Mutating a nanobody against a DUF1795 domain

A tyrosine stands out among the hydrophobic strand residues on one face of this DUF1795 domain-containing protein from Planctomycetales, with glutamates nearby. The binder is a nanobody, and both chains are numbered sequentially. All structures and binding effects here are predictions from modelled interfaces, not measurements.

Target: MPVVCELPGARFEYPENWELEDASQQQTAQVTVLAPGTGMWQITQHPANAEAEPLFDEAIAALRKEYREIEVLPATDALEGRELTGFDVNFFYLDLVVSIWLRAVPTPQGLYMVMCQAEDRELQQVGPVFRAMIASLLRSLPK

Starting nanobody: EVQLVESGGGLVQAGGSLRLSCVASGIPLSLLGNAWYRQPPGNERDWVATIVFGISYSADSVKGRFTVSRDNAKNTLYLQMNSLEPEDTATYYCWDKFGKIWGQGTLVTVSS

Predicted structure:
Amino acid sequence: MPVVCELPGARFEYPENWELEDASQQQTAQVTVLAPGTGMWQITQHPANAEAEPLFDEAIAALRKEYREIEVLPATDALEGRELTGFDVNFFYLDLVVSIWLRAVPTPQGLYMVMCQAEDRELQQVGPVFRAMIASLLRSLPK
Amino acid sequence: EVQLVESGGGLVQAGGSLRLSCVASGIPLSLLGNAWYRQPPGNERDWVATIVFGISYSADSVKGRFTVSRDNAKNTLYLQMNSLEPEDTATYYCWDKFGKIWGQGTLVTVSS
């Protein structure tokens, strides 16, 4: 049974057995939802007039500082009649391949950045859930 | 090999402060989630605080008193503990979510 999380001007649904952690400040939503394994789904709010590309660049730069030899691929998702762009990032952590999906969702109340991460072998199970959570976010927005 | 090594534990009086360190070697600390746990004597390990991509979360029992932070240049995770109470007495562990790797622990004893 999905649980609803309310954000400024938006909401999303997440699995009941995943754990929501809320670090939101007054005007800035910062929420992370943790799967039982390695999966993590994070959403952060930025000003409505923010540009997505500098935010993607900042996240990718942070990953490049911490991990060597990362793979960065442009990505496009078609969900709920909308086209979302961003990046898929892959790298080694220990003996695991870690996958990160970066997406931006513009709304009147803010530019929402969504980051999904998991160990690659878990993506078959959690990847569809990550997409469903993004889809629920998109359904909450005006068309 | 990948290791997490905690330090900074010790004996402190109630109301005091202490800063724990967790140094990672073999890999950089992940932006993916590192946490502090603690195990009070005779009890299970309890979650204390997590930091993910610079955003920190903490247990209600320590909120406002403990702060998790990270120093990228030193590959070190910190736990700043203020206003310590005897109930905070525990062995404190650093945890890496992806690697399922624990540190050895550092003992904190808070005396009345």

Each round mutates the reference, the best design so far, and only a predicted improvement replaces it. Initially the reference is the starting nanobody, which the model cannot dock with confidence.

1. With Y57E and G99T, predicted affinity falls relative to the reference. CDR2 trades an aromatic ring for a charge and CDR3 loses a flexible glycine, but without a reliable pose no contact explains the drop.

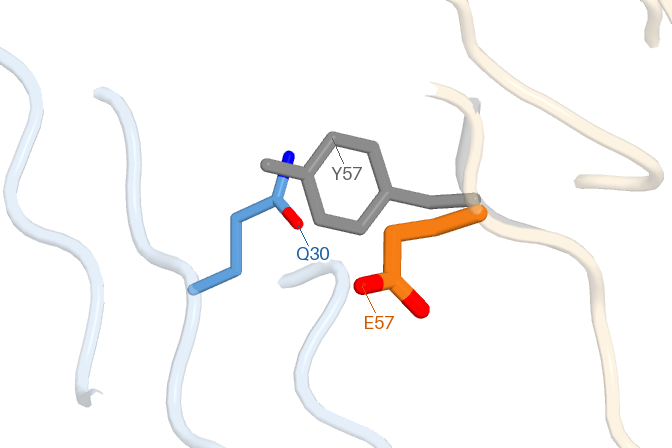
Y57E near target Gln30, with the old binder overlaid on the new pose; in close-ups, old side chains are gray, new ones orange and target residues blue. Each close-up shows one of several predicted models, with close polar atoms joined by dashes; some don't hold up in repeat predictions, and the text doesn't count them.

2. By the model's reckoning, the S30R and S56K variant is a weaker binder. Adding positive charge to CDR1 and CDR2 leaves the docking uncertain.

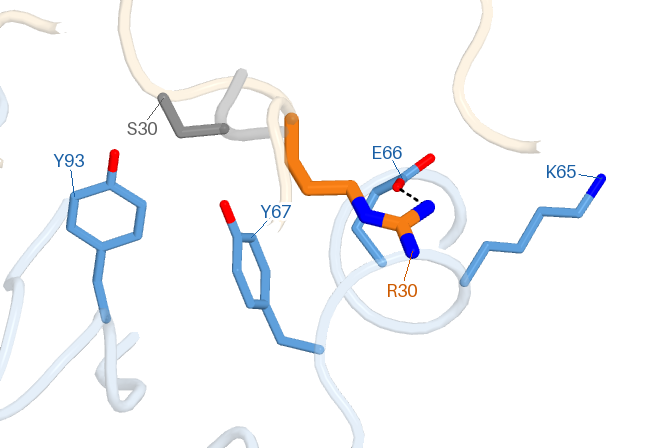
S30R with target Lys65, Glu66, Tyr67 and Tyr93.

3. The L31A and I55T variant is predicted to bind less favorably. Both mutations trim hydrophobic side chains, though again there is no dependable interface to interpret.

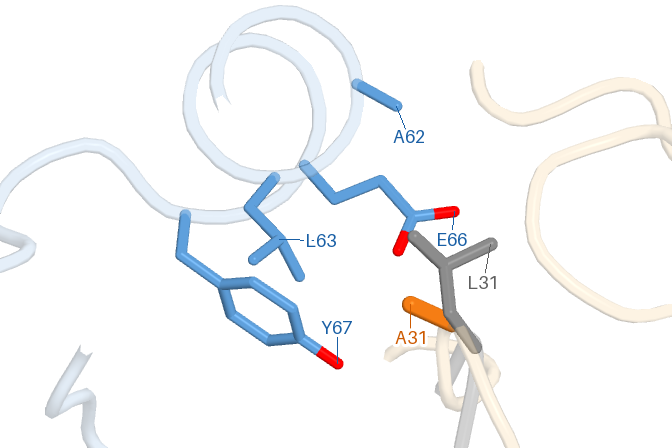
L31A with target Ala62, Leu63, Glu66 and Tyr67.

4. S30R and I55S likely make a looser binder. Arginine returns to CDR1 with a different partner mutation, and the pose stays unresolved.

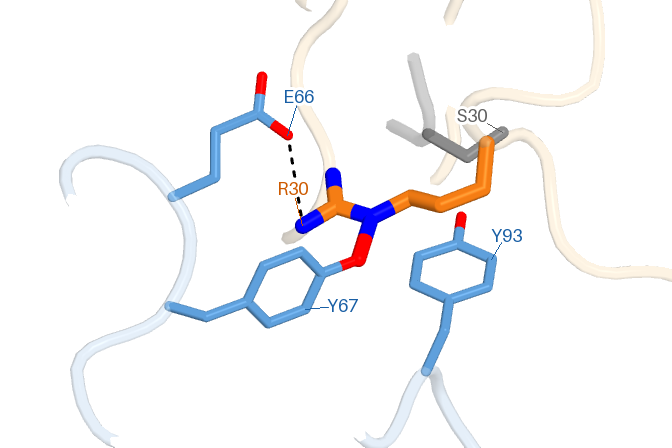
S30R with target Glu66, Tyr67 and Tyr93.

5. P28H with L31T is predicted to be roughly neutral for binding. This more polar CDR1 still has no settled placement, and the reference stands.

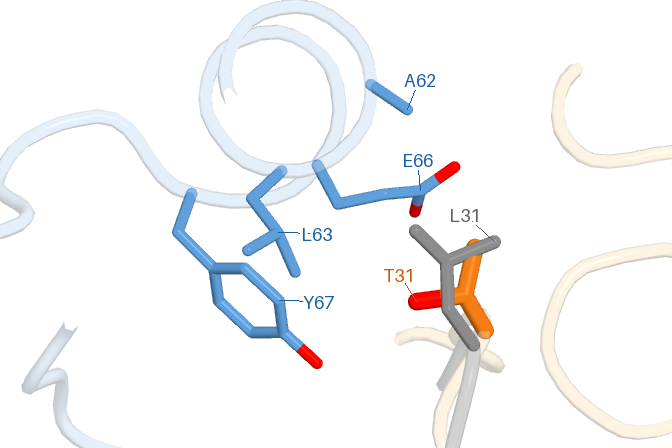
L31T with target Ala62, Leu63, Glu66 and Tyr67.

6. Once F53L, I55L and Y57K are introduced, modelled binding weakens. CDR2 gives up two aromatic rings, but the uncertain docking offers no explanation.

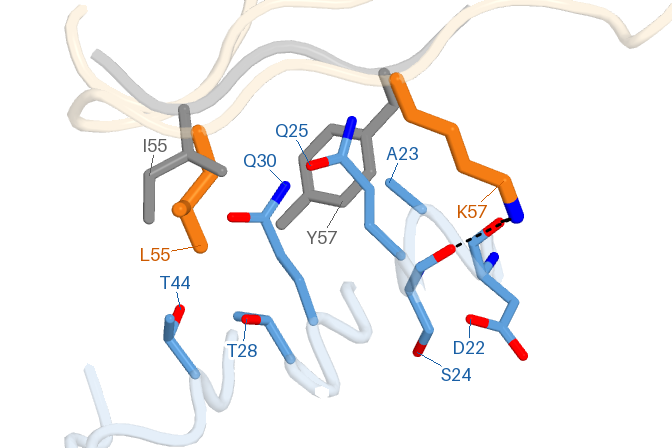
Y57K and I55L near target Asp22, Ala23 and Gln30, with the old binder overlaid on the new pose.

7. With L32W, K97N and F98W, computed affinity decreases. Adding two bulky indoles and removing a charge yields no trustworthy pose.

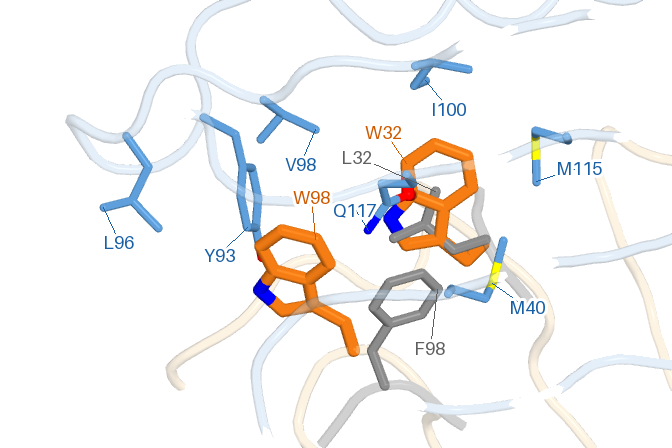
F98W and L32W near target Met40, Tyr93 and Val98, with the old binder overlaid on the new pose.

8. The model rates F98M a far stronger binder, and it becomes the reference. The nanobody now docks confidently, with its CDR3 Met98 against target Thr38, Tyr93, Val98, Gln117, Ala118 and Glu119. A flexible, unbranched side chain plausibly fits where a rigid ring cannot, which would also accord with the tryptophan in round 7.

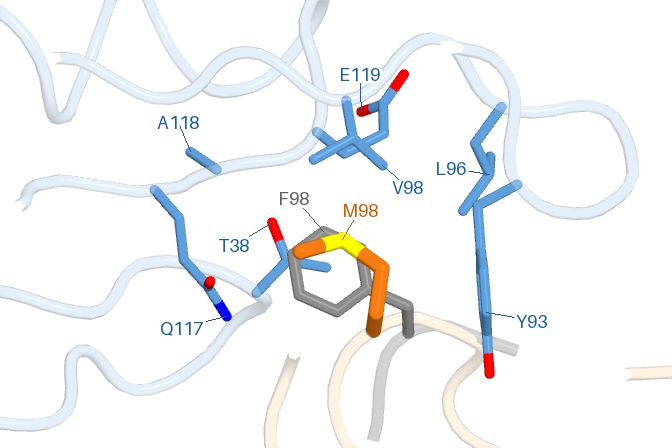
F98M with target Thr38, Tyr93, Val98, Gln117 and Glu119.

9. The L32M and T50M variant is computed to bind about as favorably as the reference and is not kept. Binder Leu32 lies against target Tyr67, Phe91, Tyr93, Val98 and Gln117, with a backbone hydrogen bond to the last; methionine instead touches Met40, Ile100 and Gln117. Binder Thr50 gives up its hydrogen bond to target Glu21, while its replacement packs against Glu21 and Leu34. New contacts, including a backbone hydrogen bond from binder Val52 to target Gln42, may offset the losses.

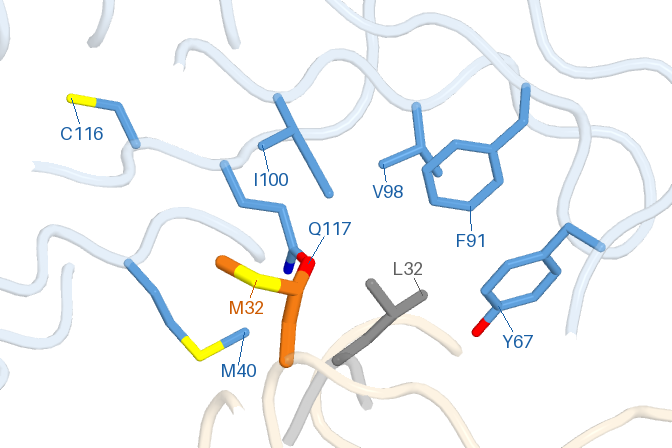
L32M with target Met40, Phe91, Ile100 and Gln117.

10. S30T and F53L likely loosen binding. Binder residue 30 rests on target Tyr93 either way. The smaller leucine at 53 keeps target Leu63 and Met115 but no longer reaches Ile100. Contacts elsewhere are both gained and lost, and neither mutation can take the blame alone.

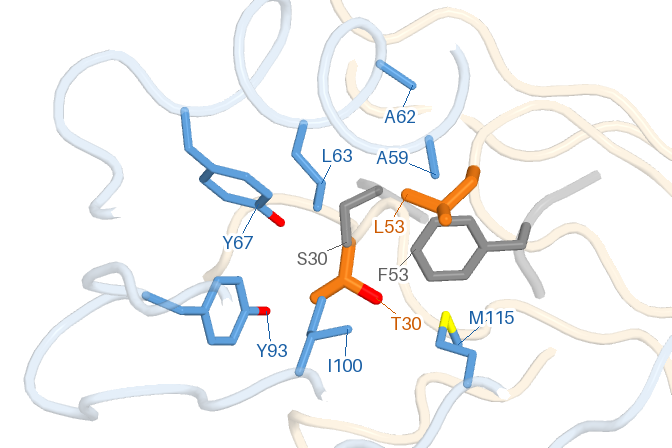
F53L and S30T with target Leu63, Tyr93, Ile100 and Met115.

11. Together, S30T, F53L and Y57S are predicted to hurt binding. Binder Tyr57 covers target Glu21, Asp22, Ala23, Val31 and Thr32 and hydrogen-bonds to Thr32 and Gln42, whereas serine only grazes Ala23 and Gln30. Binder Leu53 retains just target Leu63. The stripped CDR2 surface is a plausible cost, although the other two mutations already lose without Y57S.

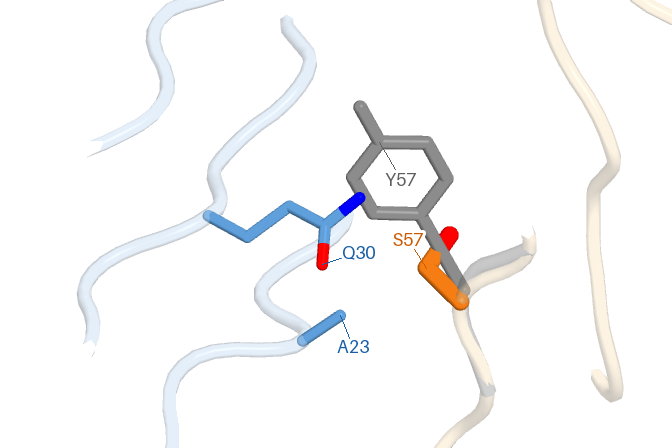
Y57S near target Ala23 and Gln30, with the old binder overlaid on the new pose.

12. Once Y57W is introduced, the nanobody is expected to bind more weakly. The indole packs against target Glu21, Ala23 and Thr32 and hydrogen-bonds to Glu21, but the tyrosine's bonds to Thr32 and Gln42 are gone. This single mutation suggests that the hydroxyl and the ring's shape matter more than aromatic bulk.

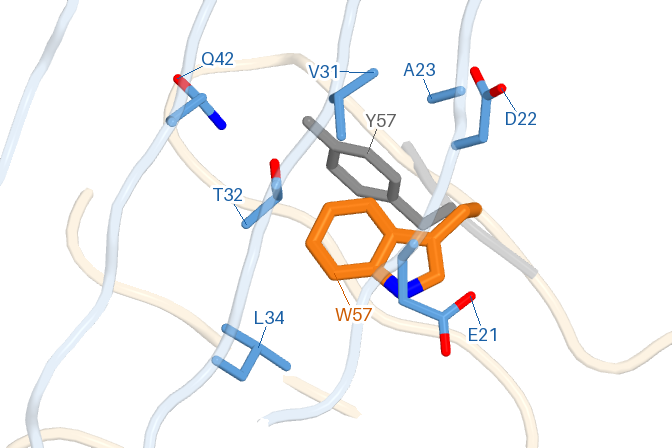
Y57W with target Glu21, Ala23, Thr32 and Gln42.

13. With G26A and L31E, predicted affinity drops sharply. Binder residue 26 only brushes target Leu94 before and after. Binder Leu31, however, nestles against the target helix at Ala62, Leu63 and Glu66, and glutamate replaces that packing with a negative charge beside Glu66. Repulsion and lost burial are the likeliest causes, though L31E is not tested alone.

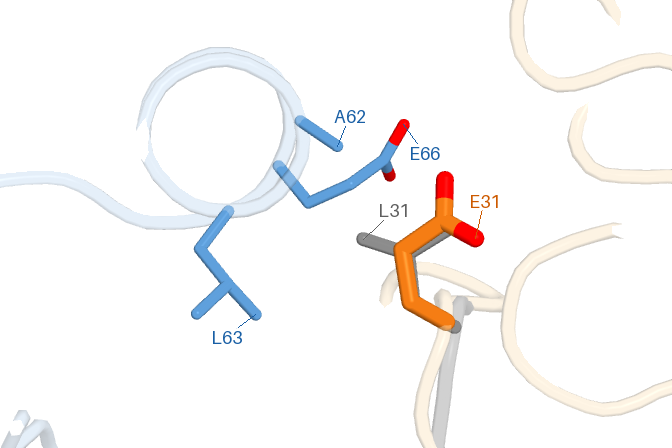
L31E with target Ala62, Leu63 and Glu66.

14. In the model's estimate, L31I with F53L gives a stronger binder, and both are carried forward. Binder Ile31 keeps target Leu63 and Glu66, leaves Ala62, and gains packing and a backbone hydrogen bond with Tyr67. Binder Leu53 again gives up target Ile100. As in round 10, binder Pro28 and Tyr37 gain hydrogen bonds to target Tyr93 and Glu21, respectively. Since F53L also appears in losing variants, the isoleucine's fit is the more tempting explanation, but the gain belongs to the pair.

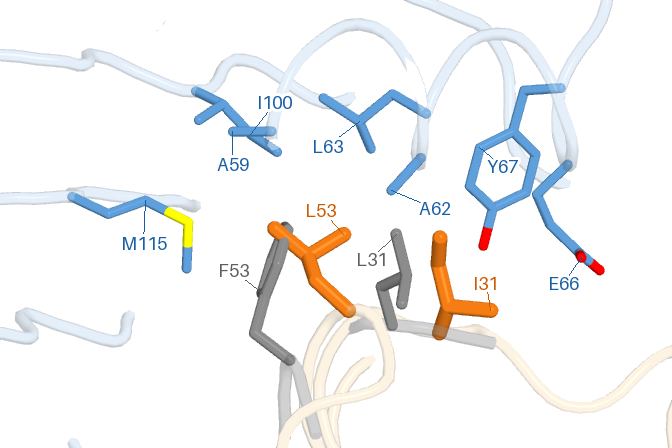
L31I and F53L with target Leu63, Glu66, Tyr67 and Met115.

15. The G54D, G99I and K100Q variant is predicted to bind more favorably, and it becomes the reference. Binder Asp54 makes a glancing contact with target Ala62 that glycine lacks, and residue 99 only skims target Tyr93 in either form. Binder Gln100 keeps target Gly37 but loses the lysine's contact with Thr38 and salt bridge to Glu122. These contacts do not explain the gain. It may be indirect, as binder Leu53 and Asn72 now pack against target Ala59 and Glu66, respectively.

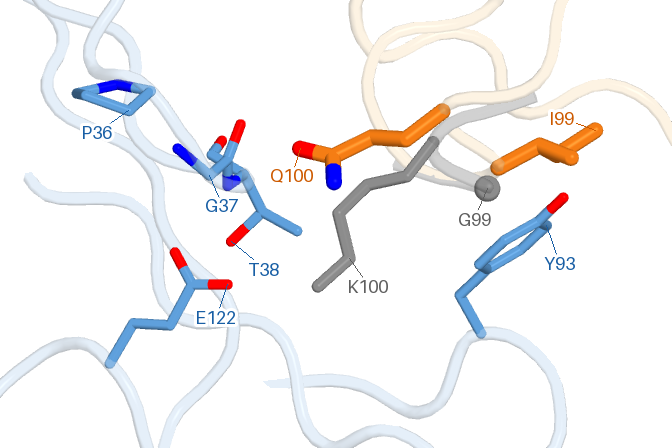
K100Q and G99I with target Gly37, Thr38, Tyr93 and Glu122.

16. T50Y, K97Y and Q100Y likely make a far looser binder. In the reference, binder Thr50 hydrogen-bonds to target Glu21, and binder Gln100 touches target Gly37. Binder Lys97 lies along target Leu34 and Thr38 and hydrogen-bonds to the backbone of Ala35, Gly37 and Gly39. With the tyrosines, the model can no longer place the nanobody reliably. Losing the lysine's amine is a plausible cause, as is crowding by any of the rings.

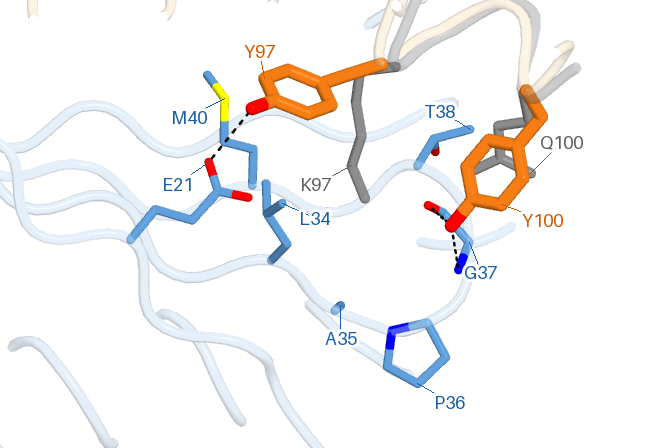
K97Y and Q100Y with target Leu34, Ala35, Gly37 and Thr38.

17. L32F, I55R and Q100G are computed to hurt binding and are not kept. Binder Phe32 preserves the leucine's contacts with target Phe91, Val98 and Gln117 and adds Tyr67 and Tyr93. Arginine at 55 exchanges a faint touch on target Gln30 for a salt bridge to Glu58. Against that, glycine at 100 lets go of target Gly37, and binder Tyr57 swaps its hydrogen bond to target Glu21 for one to Gln42. The contacts give no clear reason for the loss.

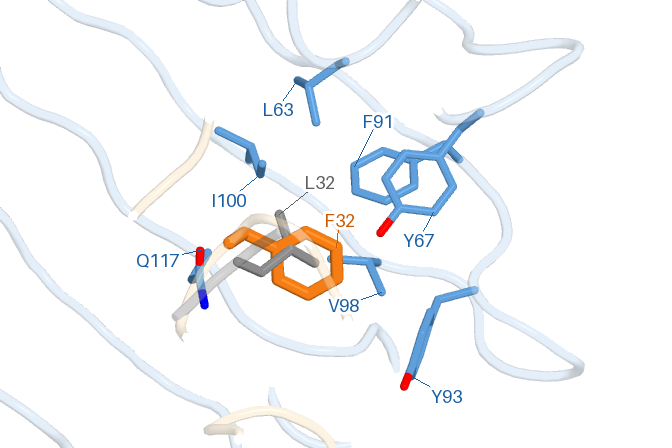
L32F with target Tyr67, Phe91, Tyr93, Val98 and Gln117.

The best design comes from round 15 and carries L31I, F53L, G54D, F98M, G99I and K100Q. It has a confidently modelled interface and is predicted to bind far better than the start.

Final nanobody: EVQLVESGGGLVQAGGSLRLSCVASGIPLSILGNAWYRQPPGNERDWVATIVLDISYSADSVKGRFTVSRDNAKNTLYLQMNSLEPEDTATYYCWDKMIQIWGQGTLVTVSS

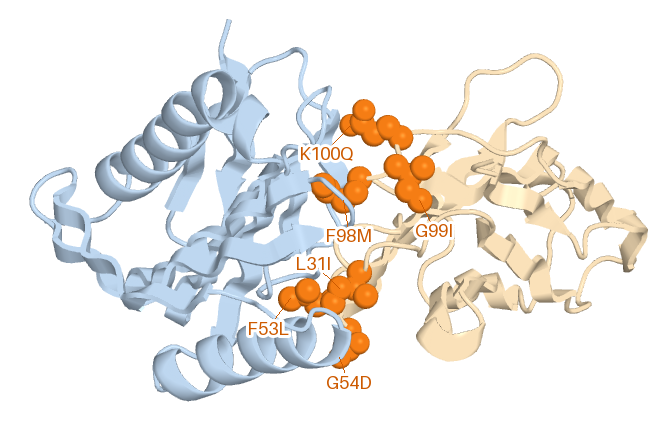
The final complex, with the target pale blue, the binder pale orange and mutated side chains as orange spheres.

The predictions favor moderately sized hydrophobic side chains across the target's strands and helix. The clearest case is methionine at binder position 98, against target Thr38 and Tyr93. Binder Ile31 and Leu53 cover the helix around target Leu63, binder Leu32 sits on target Phe91 and Val98, and binder Pro28 and Ser30 meet target Tyr93.

The polar parts of the site appear to want well-placed hydrogen-bond donors. Binder Tyr37, Trp47, Thr50 and Tyr57 converge on target Glu21, with Tyr57 also bonding to Thr32, while binder Lys97 engages the backbone of the target loop from Ala35 to Gly39. On the binder, the predictions argue against a large ring at 98, an acid at 31, replacing Tyr57, and loading 50, 97 and 100 with tyrosines together. Salt bridges are a poor guide here, since one variant improves while losing one and another declines while gaining one.